Client: The target is a HicA family toxin from a type II toxin-antitoxin system: MRRHSSTGLGELRDVRPEEAIRAFIRAGGIMRAGKGSHVNIQMPNGQSVTLVRSRADVKIGLLKDMLKRAGISQEEFLRHLGRRR

The starting design is a 75-residue minibinder: MSARVFYEIMRRYVRLIARAETERELNAINDRFVDEIFRVMSKAPPEYRRAFREAAAQYYEHYFEVWDRIERAAA

Computed backbone of the complex, before any changes:
């Protein structure tokens, strides 16, 4: 099964940490490198999200939790990822 | 103080990151940017927050360009 298959339901699938970081920054985040491979992004609503810069994709459940914390809709985030027109 | 200060900070750090050759160098410069721009914002009237966000957004677009360049060179 190919990871890049267009599924429609899995549009948050296969999101690499650096892609997520860029999308959060485009949504207004201010990024700071933390300890080790951690990255902390303070969002406009005053909440922060933390990502680990790894080769593994960001788990969908974790990503959805971050979006909720940051106050960002999935549709807005997908636009920042370049996966939504 | 004027809202121009945020754009002046942004421009200075854009020049600094343009010289970064490694992810470590880029992140060190970014830490300095974050420290400075938040420090200035903490002393600024709340109405300057828009200029702060706009300057930061412009800086990060250049940050992405540098990051992509470094990543490609490492591949």
């Amino acid at each position: 099964m190919r990871r890049h298959s267009s599924t429609g339901l899995g549009e948050l699938r296969d999101v690499r940490p650096e892609e997520a970081i860029r999308a959060f920054i485009r949504a207004g985040g201010i990024m700071r490198a933390g300890k080790g491979s951690h990255v902390n992004i303070q969002m406009p609503n005053g909440q922060s999200v933390t990502l680990v810069r790894s080769r593994a994709d960001v788990k969908i459940g974790l990503l959805k939790d971050m979006l909720k914390r940051a106050g960002i809709s999935q549709e807005e985030f997908l636009r920042h990822l370049g996966r939504r027109r | 103080m004027s809202a121009r200060v945020f754009y002046e900070i942004m421009r200075r750090y854009v020049r600094l990151i343009a010289r970064a050759e490694t992810e470590r160098e880029l992140n060190a410069i970014n830490d300095r940017f974050v420290d400075e721009i938040f420090r200035v914002m903490s002393k600024a009237p709340p109405e300057y927050r828009r200029a702060f966000r706009e300057a930061a957004a412009q800086y990060y677009e250049h940050y992405f360009e540098v990051w992509d360049r470094i990543e490609r060179a490492a591949a």

Where do they meet?

Consultant: Binder helices 2 and 3 cover a target strand carrying I30, M31, R32 and A33, and a target helix carrying E18, R22, I25 and R26. The target's Q42, P44 and R53 also border the site. All structures and binding verdicts here come from computation, not experiment. Mutations are always in the binder, and the partners they touch belong to the target.

Client: Take V34F/A56F. V34 on helix 2 rests against I30 and R32, while A56 on helix 3 grazes I30. What happens?

Consultant: The predicted effect is strongly negative. The mutant has no reliable bound arrangement, perhaps because there is too little room for two new rings around target I30. The starting design remains the parent, the one we build on.

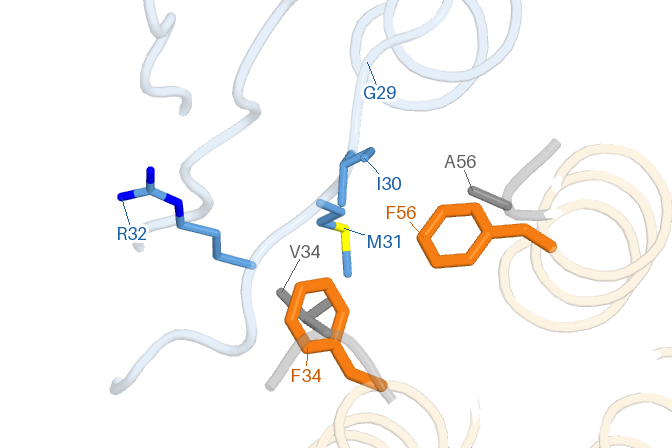
V34F/A56F near target I30, M31 and R32, with old side chains gray, new ones orange and target residues blue. These views use one predicted model apiece and draw its polar contacts as dashes; only those that persist from model to model count as bonds in the text.

Client: What about N27F/Y60F? N27 touches A33. Y60 lies against I25, I30 and M31 and hydrogen bonds to the M31 backbone.

Consultant: This is predicted to improve binding and becomes the parent. F27 still meets A33, F60 keeps the nonpolar contacts without the hydrogen bond, and binder E71 gains a salt bridge to target R53. Plain aromatic rings may suit these nonpolar partners, though either mutation could be responsible.

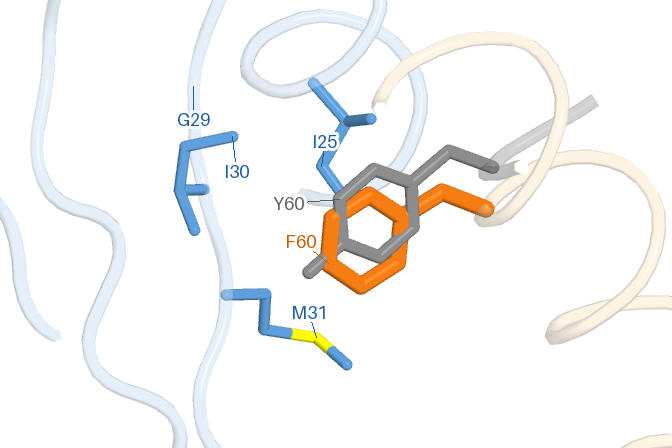
Y60F beside target I25, I30 and M31.

Client: And F52V/W67Q/D68Y, all on helix 3? F52 contacts I30, W67 covers A33, V39 and target R53, and D68 just reaches R22.

Consultant: The mutant is far less likely to bind, by the model, and its placement is uncertain. Shrinking two aromatic residues probably removes useful packing, but the lost charge could matter too.

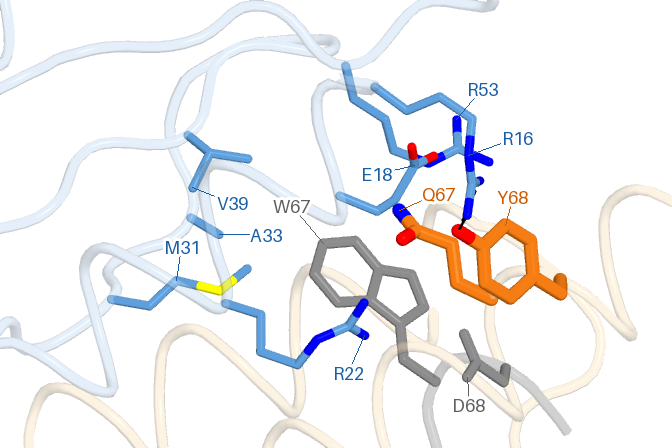
W67Q/D68Y among target E18, R22, V39 and R53.

Client: In F60Y/E61L, F60 starts against I25, I30 and M31, and E61 forms a salt bridge with R26. How does it fare?

Consultant: It is predicted to destabilize the complex greatly. Y60 regains its backbone hydrogen bond, but L61 has no lasting partner. Binder D31 and D35 lose their bridges to target R32, and F27 leaves A33. The hydrogen bond apparently cannot repay those losses.

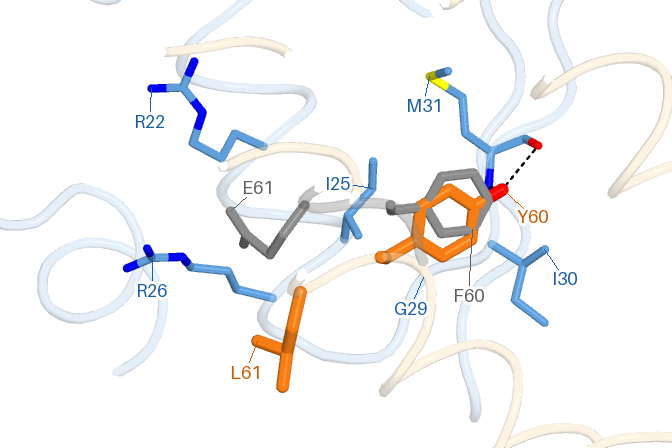
F60Y/E61L with target I25, R26, I30 and M31.

Client: How about F27N/N30T on helix 2? F27 sits on A33, and N30 hydrogen bonds to the M31 backbone.

Consultant: That is predicted to be very harmful. The binder shifts, with N27 only brushing target R53 and T30 brushing M31, although binder A56 settles onto I30. Threonine may be too short to replace asparagine's bond to the strand.

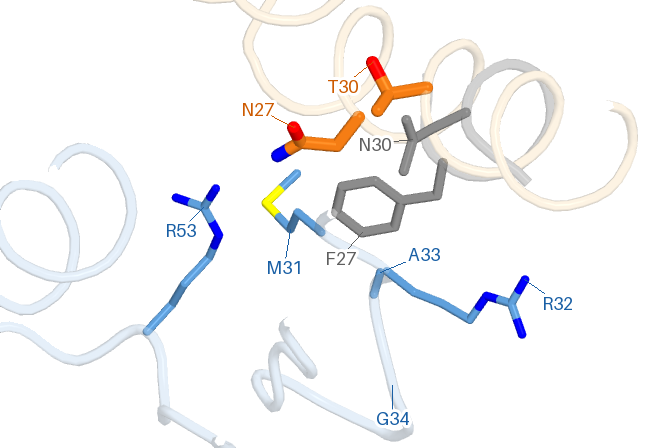
F27N/N30T near target M31, A33 and R53.

Client: N30S/E71R changes that same partner of the M31 backbone, plus the glutamate paired with target R53. What is the verdict?

Consultant: It is predicted to impair binding severely, and no trustworthy complex emerges. Serine may not reach the backbone, and R71 would put a positive charge near a target arginine.

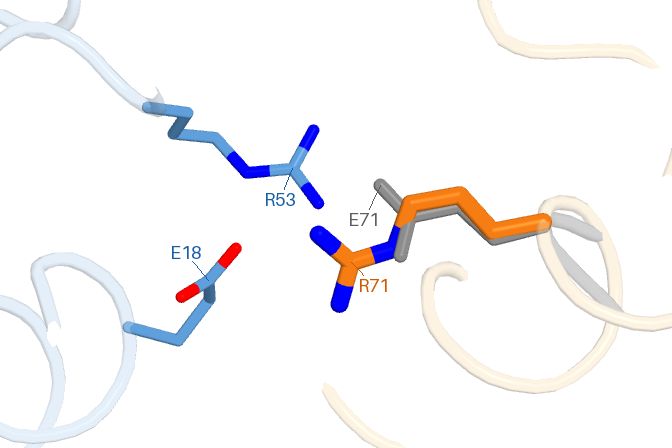
E71R laid onto the parent's pose, near target E18 and R53.

Client: What does F38H/Y63V do? F38 on helix 2 leans on I30, and Y63 on helix 3 leans on M31.

Consultant: The predicted effect is positive, so this is the new parent. H38 lightly touches I30, R32 and Q42, V63 hardly reaches M31, and binder F52 loses I30. These thinner contacts do not explain the gain.

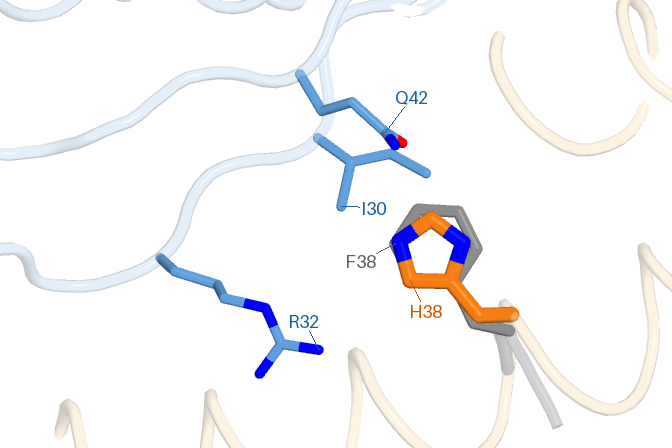
F38H beside target I30, R32 and Q42.

Client: Consider F27R/F64G. F27 contacts A33, while F64 on helix 3 nestles among I21, R22, I25 and M31.

Consultant: By the model, this mutant is much less likely to bind, with no dependable position on the target. Glycine removes a broadly packed ring and may loosen the helix, while R27 brings positive charge to an arginine-rich surface.

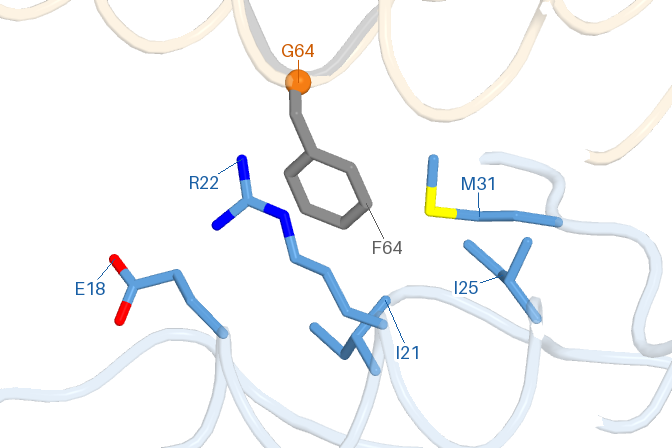
F64G laid onto the parent's pose, with target I21, R22, I25 and M31.

Client: And D31N/H38F/W67Y? D31 pairs with R32, H38 skims I30, R32 and Q42, and W67 lies against V39 and target R53.

Consultant: The combination is predicted to be harmful. N31 contacts R32 and A33 and bonds to the A33 backbone, F38 meets I30 and Q42, and Y67 only grazes E18. Salt bridges rearrange: target R53 trades binder D68 and E71 for E23, and target R22 trades binder E61 for D68. Reduced packing at 67 or the loss of histidine may contribute.

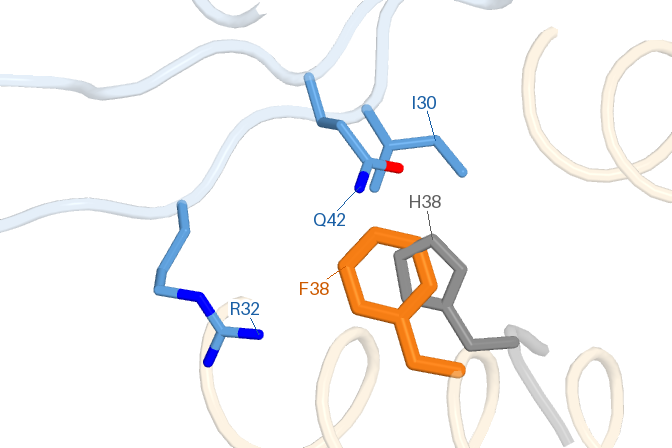
H38F with target I30, R32 and Q42.

Client: What of N30W/R53L? N30 bonds to the M31 backbone. The binder's own R53, on helix 3, touches G28, I30 and P44 and hydrogen bonds to G28 and Q42.

Consultant: It is predicted to destabilize the complex. W30 reaches I21, M31, V39 and target R53, while L53 keeps only I30. The binder moves, separating its F27 from A33 and its V34 from I30. The added bulk probably makes a poor substitute for the hydrogen bonds.

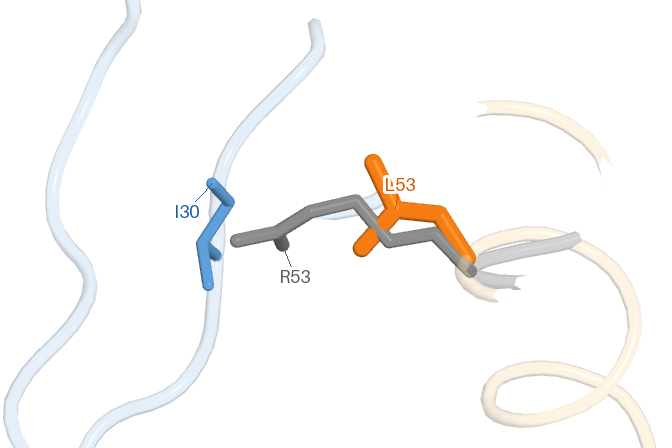
Binder R53L beside target I30, with the parent laid onto the mutant's pose.

Client: Take F27E/D68G. F27 rests on A33, and D68 in this parent forms a salt bridge with target R53.

Consultant: The predicted effect is large and negative. E27 turns to G34 and K35, and G68 makes no steady contact. Binder H38, V63 and W67 gain some packing, evidently too little to offset losing the ring and the bridge and placing glycine in a helix.

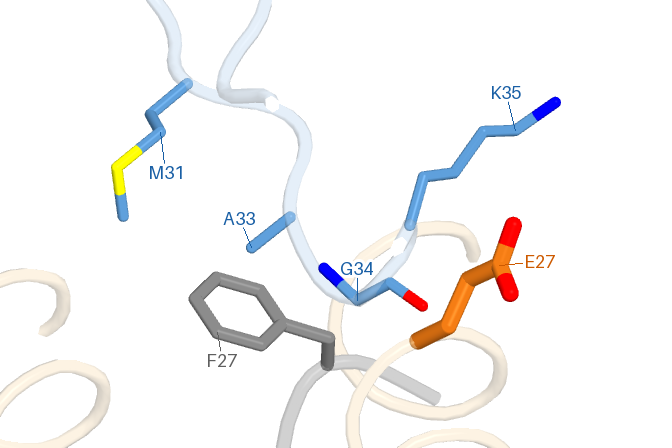
F27E near target A33, G34 and K35.

Client: How does E61Q/D68W compare? E61 pairs with R22 and R26, and D68 with target R53.

Consultant: It is predicted to impair binding greatly. Q61 lies against R22 and W68 against E18, but neither can form a salt bridge. Although binder E23 picks up target R53, the result suggests that helix 3 benefits from acids facing these arginines.

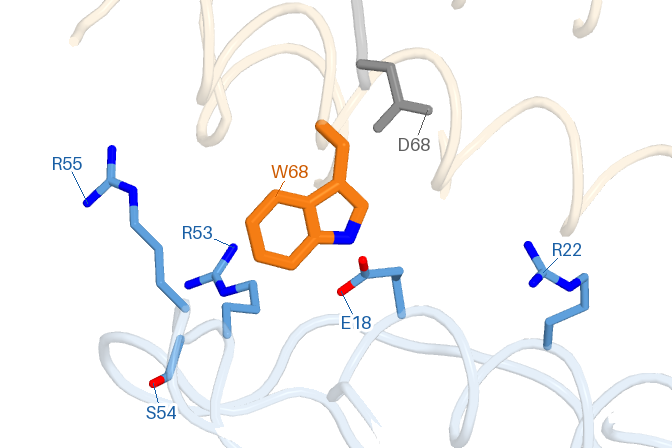
D68W among target E18, R22 and R53.

Client: What about F27Y/F60I? F27 touches A33, and F60 spans I25, I30 and M31.

Consultant: This pair is predicted to be very harmful. Y27 keeps A33 and adds a hydrogen bond to the G36 backbone. I60 holds I25 and M31 but loses I30, which binder F52 now touches. A branched side chain may fill this patch less well than a flat ring, though Y27 could share the blame.

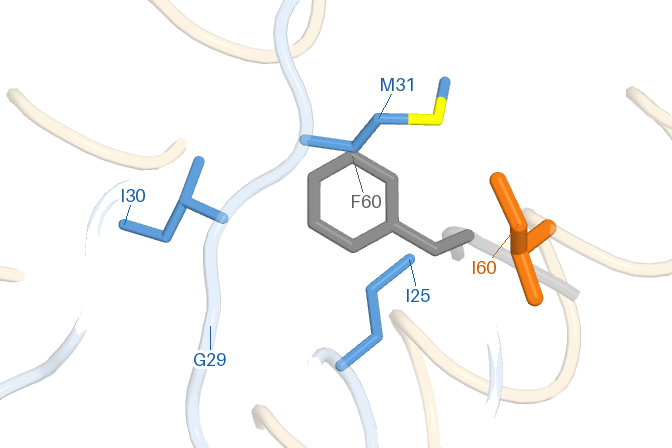
F60I with target I25, I30 and M31.

Client: And V34E/F60Y? V34 lies against I30 and R32, and F60 against I25, I30 and M31.

Consultant: The mutant is far less likely to bind, by the model, and cannot be placed with confidence. Burying a charge beside target I30 is a plausible cost, and the hydroxyl at 60 may add another.

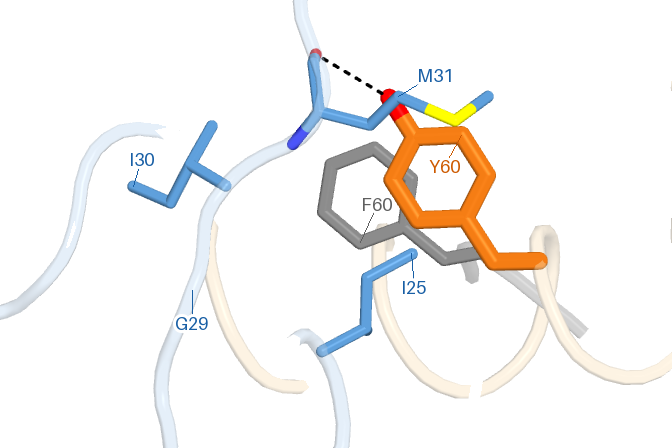
F60Y beside target I25, G29, I30 and M31.

Client: Consider D31N/V63Y/W67Y. D31 bridges to R32, V63 just reaches M31, and W67 covers V39 and target R53.

Consultant: It is predicted to stabilize the complex and becomes the parent. N31 contacts R32 and A33 and bonds to the A33 backbone, Y63 rests on M31, and Y67 meets E18 and target R53. Binder H38 and F52 close onto I30, although E61 loses R22 and D68 loses target R53. D31N/W67Y fares worse alongside H38F, so its value seems to depend on having H38, Y63 or both.

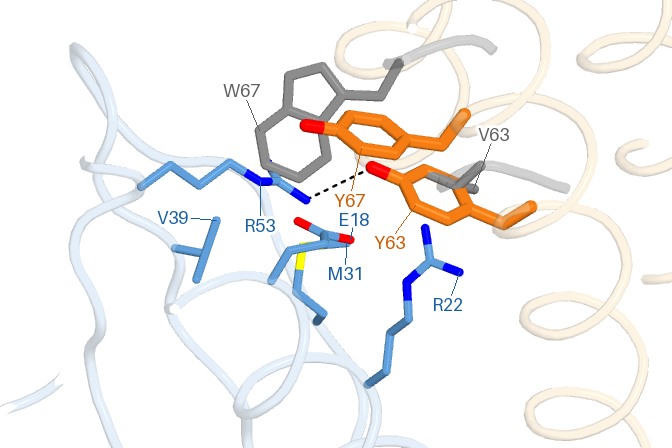
V63Y/W67Y near target E18, M31, V39 and R53.

Client: What does H38M/F52L/R53F do? H38 now touches I30 and hydrogen bonds to Q42, F52 touches I30, and binder R53 lies on P44.

Consultant: Its predicted effect is strongly negative. M38 only skims I30 and Q42, L52 has no stable partner, and F53 stays on P44. Binder N31 also loses R32. Thinner cover over I30 and the missing bond to Q42 are likely costs.

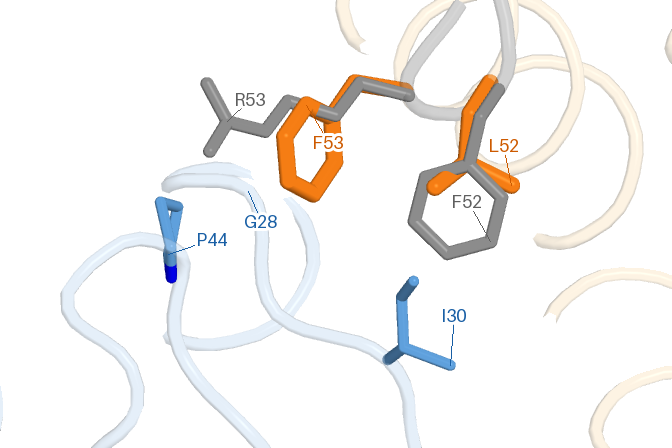
Binder F52L/R53F with target G28, I30 and P44.

Client: How about F27E/Y67W? F27 contacts target A33 and R53, and Y67 contacts target E18 and R53.

Consultant: That is predicted to destabilize the complex markedly. Yet W67 keeps the same partners, E27 keeps A33, and binder E27 and E23 both form salt bridges with target R53. The contacts offer no clear explanation, though stripping water from a glutamate beside A33 may be costly.

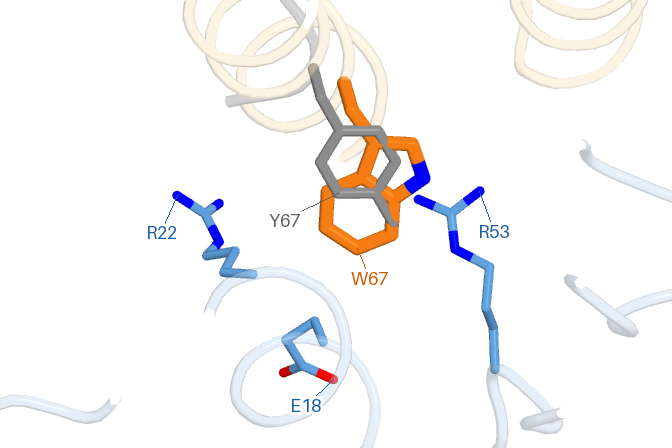
Y67W beside target E18, R22 and R53.

Client: And I37F/F60R? I37 on helix 2 has no regular target contact, while F60 sits on I25, I30 and M31.

Consultant: It is predicted to impair binding severely, leaving no credible bound structure. Arginine would push a charge into a nonpolar patch, and F37 might crowd the binder's own helices.

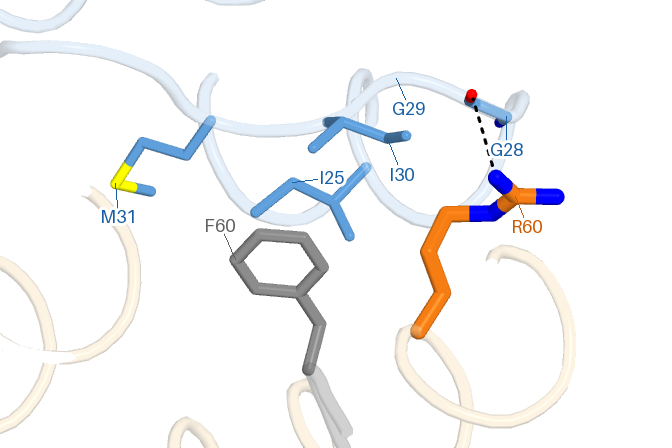
F60R near target I25, I30 and M31.

Client: Which design ranks highest overall?

Consultant: The parent that comes from D31N/V63Y/W67Y: MSARVFYEIMRRYVRLIARAETERELFAINNRFVDEIHRVMSKAPPEYRRAFREAAAQYFEHYFEVYDRIERAAA

It differs from the start by N27F/D31N/F38H/Y60F/W67Y, since position 63 returns to tyrosine. By the model, it is far more likely to bind than the start, and its interface is predicted with confidence.

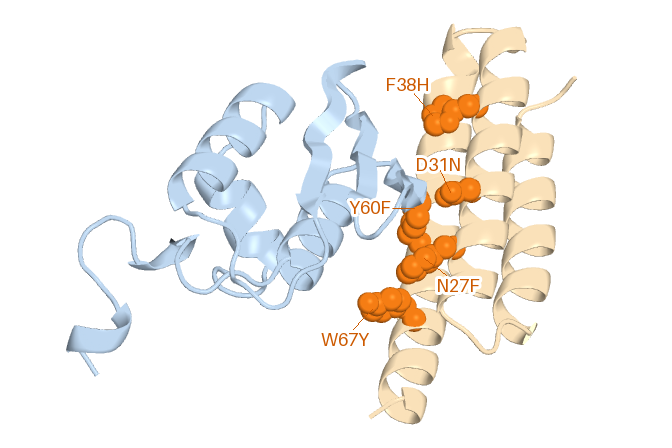
The whole final complex, target pale blue and binder pale orange, with side chains that differ from the start as orange spheres.

Client: So what does this target want from a binder?

Consultant: The predictions favor a nonpolar center over target I25, I30 and M31, built from binder F52, F60, Y63 and F64, with the smaller V34 and A56 beside I30. Along the target strand, they favor phenylalanine at 27 against A33 and asparagines at 30 and 31 bonding to the backbone. Binder H38 combines contact with I30 and a hydrogen bond to Q42, while Y67 and R53 rest on target E18 and P44, respectively. Around the rim, binder D35, E61 and D68 pair with target R32, R26 and R22.

The mutations come in groups, so single-position preferences remain inferences. Still, the predictions argue against charge at 27, 34 or 60, extra bulk at 34 and 56, replacing N30, shrinking F52, F60 or F64, putting glycine in helix 3, and removing the acids at 61 and 68 that face the target's arginines.